A binder for this helix-turn-helix DNA binding domain protein faces a chemically mixed surface, mostly helical, where arginines and a glutamate lie among nonpolar and aromatic side chains. It has to cover the greasy parts without stranding the charges. Every structure here, like every shift in binding, comes from computation rather than measurement.

The target sequence is: MLSTGATISRTVENLLAIMVSEDRDRLAGSTVRRVYSEKLKALATHLGVSEAYLPRKIQAGTWDAKELDQLAEFFEMWPGDFVPGPGDAETETEKA

The starting binder, a nanobody, is: QVQLVESGGGLVQAGGSLRLSCAVSGRTDSIGSVGWFRQAPGKEREFVAGIDLLLEETYVADSAKGRFTISRDNAKNSVYLQMDSLKPEDTALYYCAAMKTSLFNGIDDEEFYDYWGQGTQVTVSS

Residues are numbered sequentially along each chain, not by an antibody scheme. Mutations are always in the binder, and each variant is made from and compared with the template, the best design so far.

## Position 106

G106 in CDR3 has no steady contact with the target. Is G106→L positive, negative or null for predicted affinity?

Positive, most likely, and this variant becomes the template. The leucine rests against the target's P55, although binder N105 loses its hydrogen bond to target S37. Covering the nonpolar proline ring probably outweighs that loss.

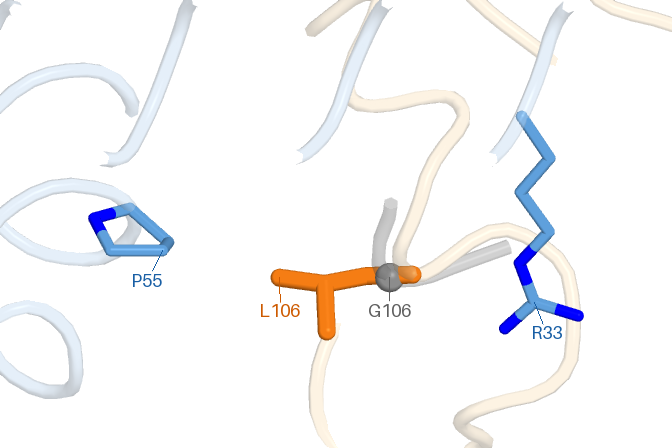
G106→L near target R33 and P55, with the old side chain gray, the new one orange and target residues blue. Each close-up shows one of several predicted models, with close polar atoms joined by dashes; the text goes by what most predictions agree on, which may be fewer bonds.

## Position 112

F112 in CDR3 lies against the target's P55 and R56, and its backbone hydrogen-bonds to Q59. Does F112→L strengthen or weaken the modelled complex?

It weakens it. Leucine keeps the R56 and Q59 contacts but loses P55, suggesting that the larger ring is needed to span this patch.

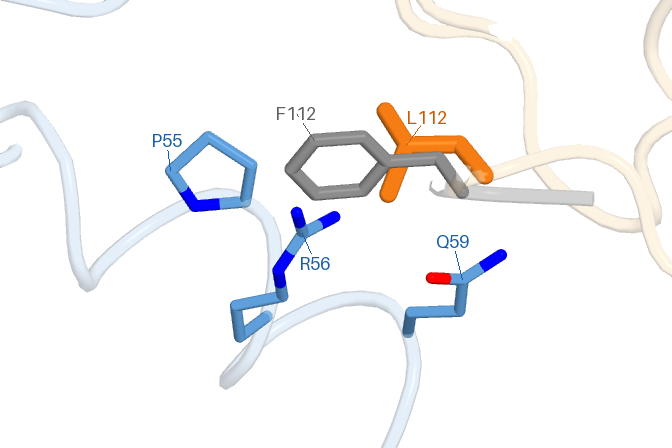
F112→L with target P55, R56 and Q59.

## Positions 30, 54 and 103

S30 in CDR1 grazes the target's L2 and R10, L54 in CDR2 meets R10, E13 and N14, and L103 in CDR3 covers P55 and I58. Is a variant with S30→K, L54→A and L103→N predicted to bind worse than the template?

Yes, far worse, and it has no reliable modelled placement. Giving up both leucines plausibly costs nonpolar contact, but the mutations' effects cannot be separated.

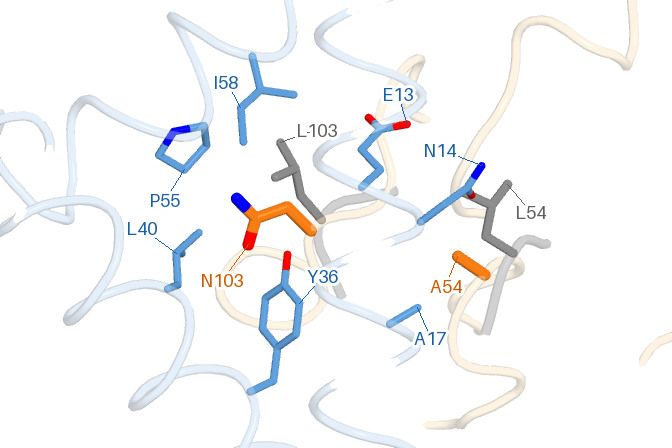
L103→N and L54→A with target E13, N14, P55, I58 and neighbors.

## Position 102

S102 in CDR3 sits against the target's E13, with backbone hydrogen bonds to E13 and Y36. Would S102→W be worth keeping?

No, predicted binding declines sharply, and how the variant docks is uncertain. A backbone held this close to the target probably leaves no room for tryptophan.

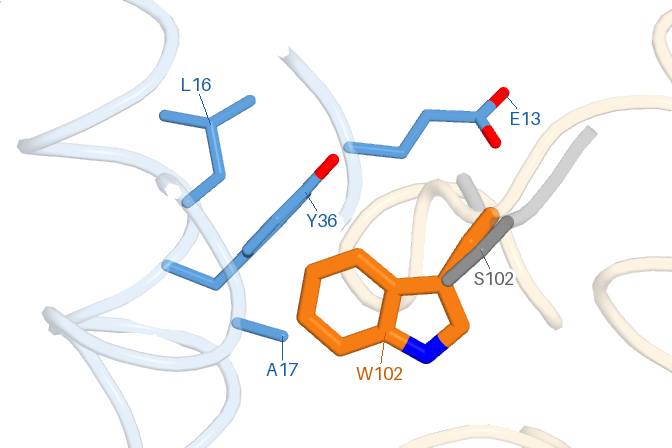
S102→W with target E13, L16, A17 and Y36.

## Positions 32 and 105

G32 in CDR1 brushes the target's R10, while N105 in CDR3 touches Y36 and S37 and bonds to R33 through its backbone. Say we introduce G32→Q and N105→L: gain, loss or no real change?

A large predicted loss. The glutamine only skims target R10 and E13, and the leucine retains the asparagine's contacts. Elsewhere, among other shifts, hydrogen bonds from binder Y59 to target R33 and binder K100 to target R10 disappear. Either mutation could be unsettling the loops.

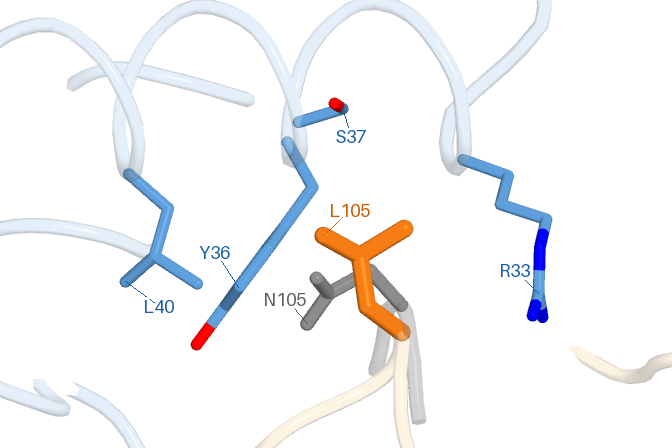
N105→L with target R33, Y36, S37 and L40.

## Positions 32, 55 and 57

G32 lies at the edge of the target's R10. In CDR2, L55 covers target A17, V20 and Y36, while E57 touches V32 and forms a salt bridge with R24. How do G32→Y, L55→I and E57→I together rate for affinity?

Strongly negative, most likely, with no dependable bound structure. Isoleucine's branch near the backbone may fit poorly, and the salt bridge cannot survive, but neither cause is isolated.

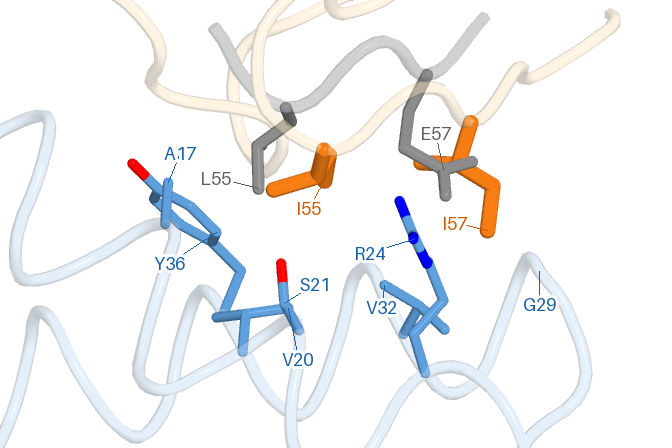
L55→I and E57→I with target A17, V20, R24, V32, Y36 and neighbors.

## Positions 32 and 101

G32 makes only glancing contact with the target's R10, and T101 in CDR3 touches E13, I58 and Q59. Do G32→Y and T101→H strengthen or weaken the complex?

They strengthen it in the prediction, and both enter the template. The tyrosine leans on target R10, while the histidine hydrogen-bonds to E13 and the backbone of Q59. Binder F112 trades its hydrogen bond to Q59 for packing. Either mutation may supply the gain, and the previous variant's trouble now seems likelier to lie in CDR2.

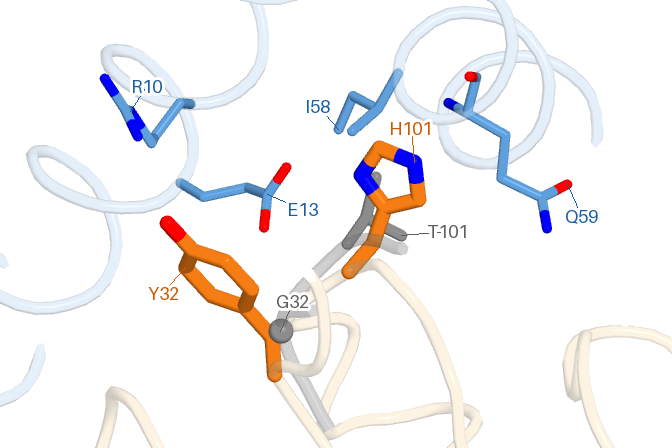
T101→H and G32→Y with target R10, E13, I58 and Q59.

## Positions 104 and 108

In CDR3, F104 nestles against the target's V32, R33 and Y36, and D108 forms a salt bridge with R33. Is a variant with F104→L and D108→T worse at binding?

Yes, it is predicted to be worse. Leucine keeps the same neighbors, but threonine hardly reaches R33, and binder Y59 loses hold of that arginine too. The missing charge pair is a plausible cause, though the lost ring may also matter.

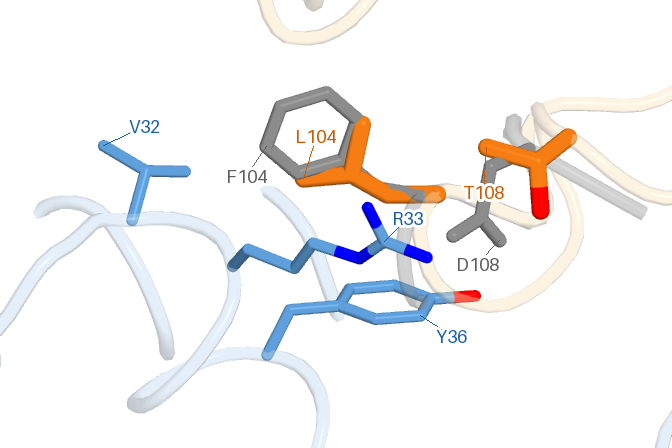
F104→L and D108→T with target V32, R33 and Y36.

## Positions 29 and 59

D29 in CDR1 has no lasting target contact, while Y59 in CDR2 lies along the target's R33 and hydrogen-bonds to it. Would D29→E and Y59→F be worth adopting?

Not especially; computed binding barely changes, so the template stands. The glutamate finds no partner, and the phenylalanine stays against R33 without the hydrogen bond. The hydroxyl therefore looks dispensable.

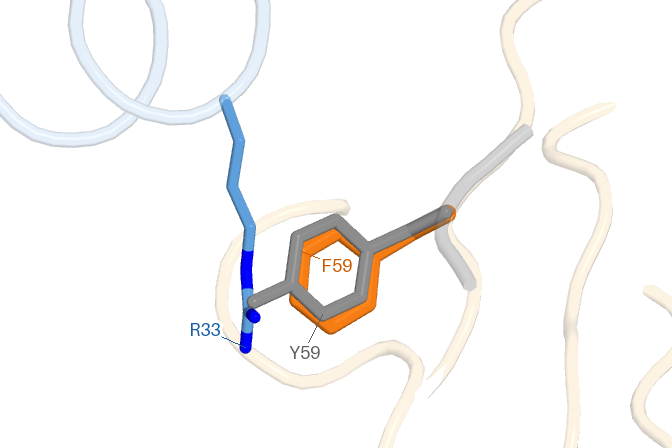
Y59→F with target R33.

## Position 102 again

S102 holds the target's E13 and Y36 through backbone hydrogen bonds. Say we engineer in S102→L: gain, loss or no real change?

A large loss, by prediction. Leucine preserves those bonds and presses against target E13, A17 and Y36, but binder L54 leaves E13 and binder Y59 loses its hydrogen bond to R33. The added bulk seems to displace neighboring contacts.

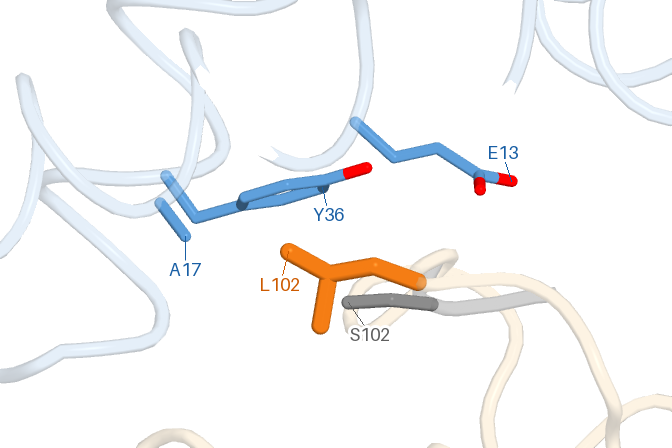
S102→L with target E13, A17 and Y36.

## Positions 54 and 101

L54 now touches the target's E13, N14 and A17, and H101 hydrogen-bonds to E13 and Q59. Are L54→Y and H101→K positive, negative or null for affinity?

Very negative, most likely, and the modelled arrangement is too uncertain to read. Lysine could in principle pair with target E13, but it may not reproduce histidine's geometry, or the tyrosine may be too large.

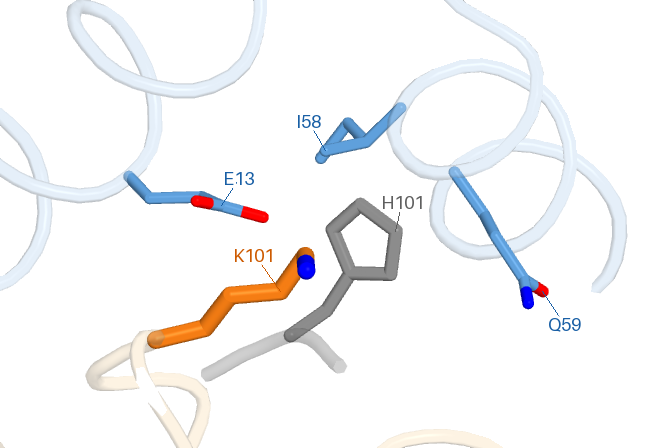
H101→K with target E13, I58 and Q59.

## Positions 54 and 102

L54 rests on the target's E13, N14 and A17, and S102 bonds through its backbone to E13 and Y36. Do L54→W and S102→V strengthen or weaken the complex?

They weaken it greatly in the model. Valine keeps the backbone bonds, but tryptophan loses target E13, and contacts shift around binder L55, Y59 and F104. Crowding would fit the other enlargements of S102, although tryptophan may contribute.

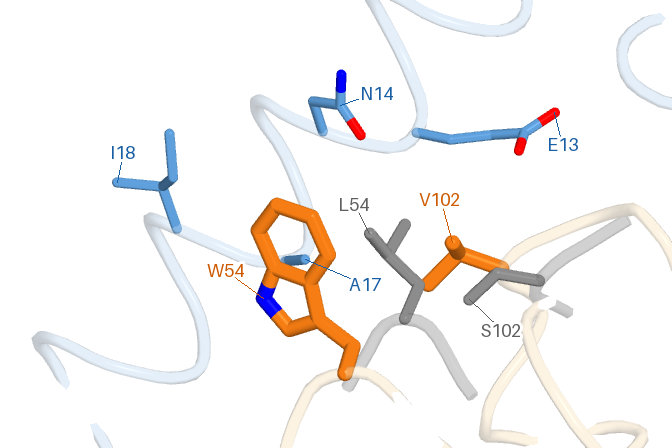
L54→W and S102→V with target E13, N14, A17 and I18.

## Positions 32, 34 and 59

In CDR1, Y32 leans on the target's R10 and V34 has no steady target contact. Y59 touches and hydrogen-bonds to target R33. Is a variant with Y32→P, V34→M and Y59→W worse at binding?

No, it is predicted to be better, and it becomes the template. Proline only brushes target R10 and E13, methionine makes no steady contact, and binder L54 leaves target A17. Tryptophan gives up the hydrogen bond but covers T31 as well as R33. Its broader ring may help, as may changes in the shape of CDR1.

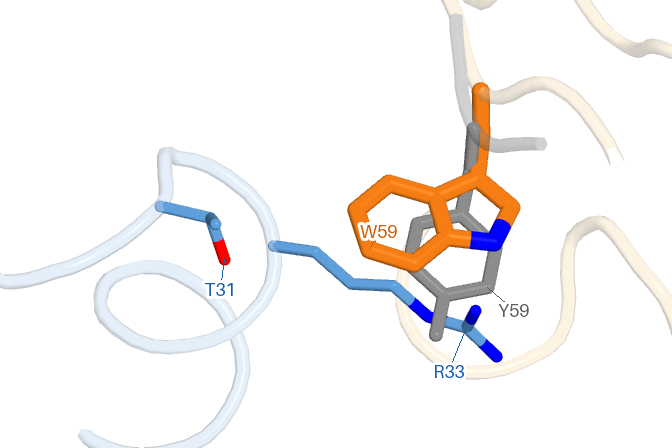
Y59→W with target T31 and R33.

## Positions 57 and 104

E57 now touches just the target's V32, while F104 meets V32, R33 and Y36. Would E57→F and F104→Y be worth keeping?

No, predicted binding declines. Both new residues keep the same partners, so the contacts do not explain the drop.

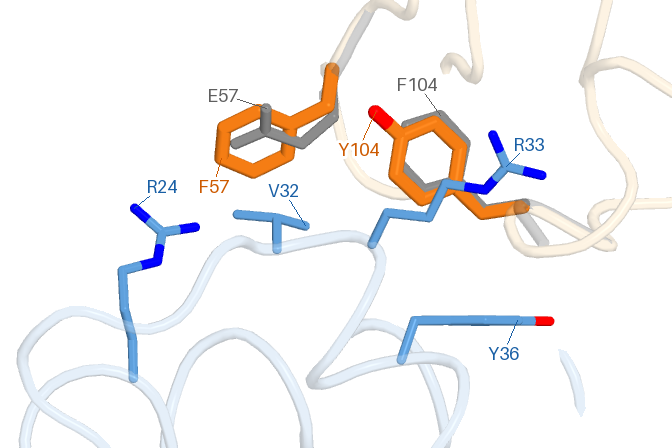
F104→Y and E57→F with target R24, V32, R33 and Y36.

## Position 29

D29 still has no stable partner on the target. Say we make D29→S: gain, loss or no real change?

No real change is predicted, and the aspartate stays. Serine merely grazes target R10, which suggests this position is peripheral.

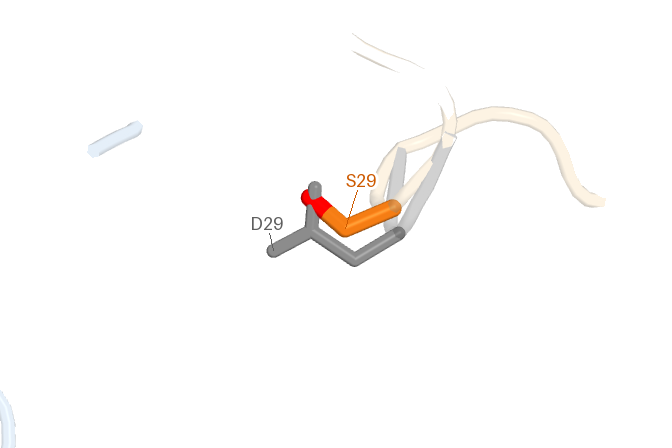
D29→S, with no target residue close enough to be drawn.

## Positions 56 and 57

In CDR2, E56 has no steady target contact and E57 touches the target's V32. How do E56→R and E57→D rate for affinity?

Positive, most likely, and both are carried forward. The new arginine has no steady partner, and the aspartate stays on V32. However, binder L55 now reaches target V32, and the backbone of binder F104 hydrogen-bonds to target R33. The benefit may be indirect, through a better-seated loop.

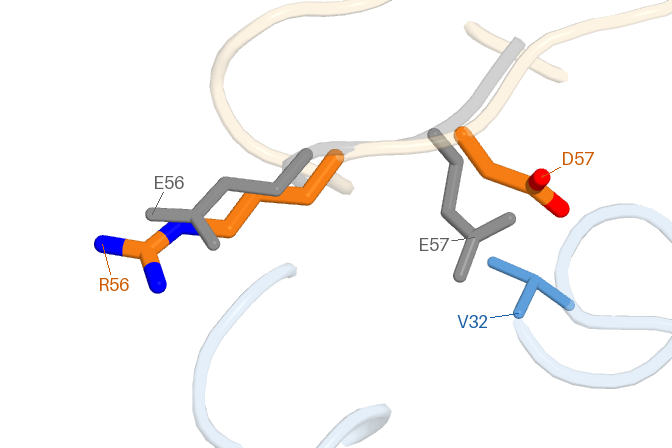
E57→D and E56→R with target V32.

## Positions 55 and 104

L55 covers the target's A17, V20, V32 and Y36. F104 touches V32, R33 and Y36, with a backbone hydrogen bond to R33. Do L55→G and F104→M strengthen or weaken the complex?

They weaken it severely, according to the prediction. Glycine only skirts target R24, and methionine meets A17 and Y36 but abandons V32 and R33. Binder L54 and W59 also lose contacts. Together the mutations probably uncover much of the nonpolar patch.

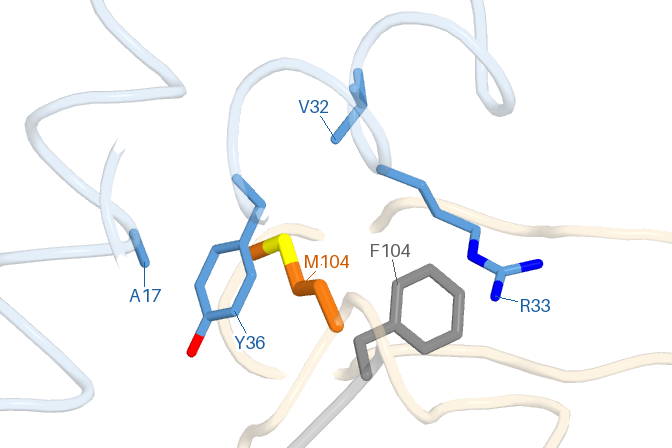
F104→M with target A17, V32, R33 and Y36.

## What this target wants

The best design is the template that follows E56→R and E57→D, and it is predicted to bind far better than the start. It also carries G32→P, V34→M, Y59→W, T101→H and G106→L.

Its sequence is: QVQLVESGGGLVQAGGSLRLSCAVSGRTDSIPSMGWFRQAPGKEREFVAGIDLLLRDTWVADSAKGRFTISRDNAKNSVYLQMDSLKPEDTALYYCAAMKHSLFNLIDDEEFYDYWGQGTQVTVSS

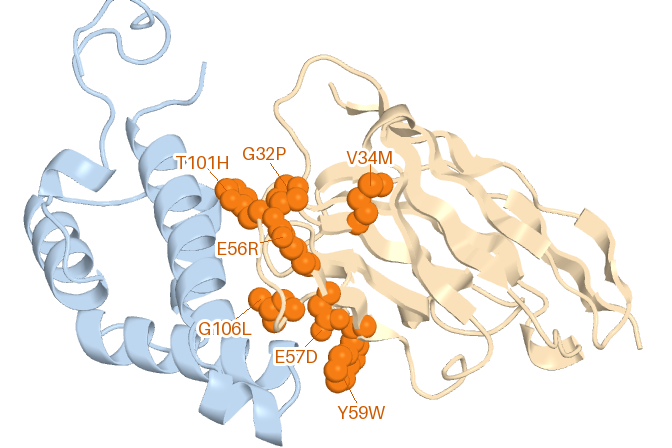
The final complex, with the target pale blue, the binder pale orange and side chains that differ from the start as orange spheres.

The predictions favor an interface carried by CDR2 and CDR3. Binder L55 and F104 cover the nonpolar patch around target V32 and Y36, with L54 beside E13 and N14. Binder L103, L106 and F112 gather around target P55, where the evidence is clearest for leucine over glycine at 106 and phenylalanine over leucine at 112.

On the polar side, the favored design places H101 against target E13, and the acidic D108 and E111 against target R33 and R56. A broad aromatic ring at binder position 59 also suits R33, and N105 holds it through the backbone. Many of these preferences rest on combined mutations, and E111 is never varied.

Above all, the predictions favor a small residue at binder position 102, whose backbone bonds to target E13 and Y36. Avoid bulk there, and be wary of replacing L54, L55 or F104, since every variant that does so fares worse.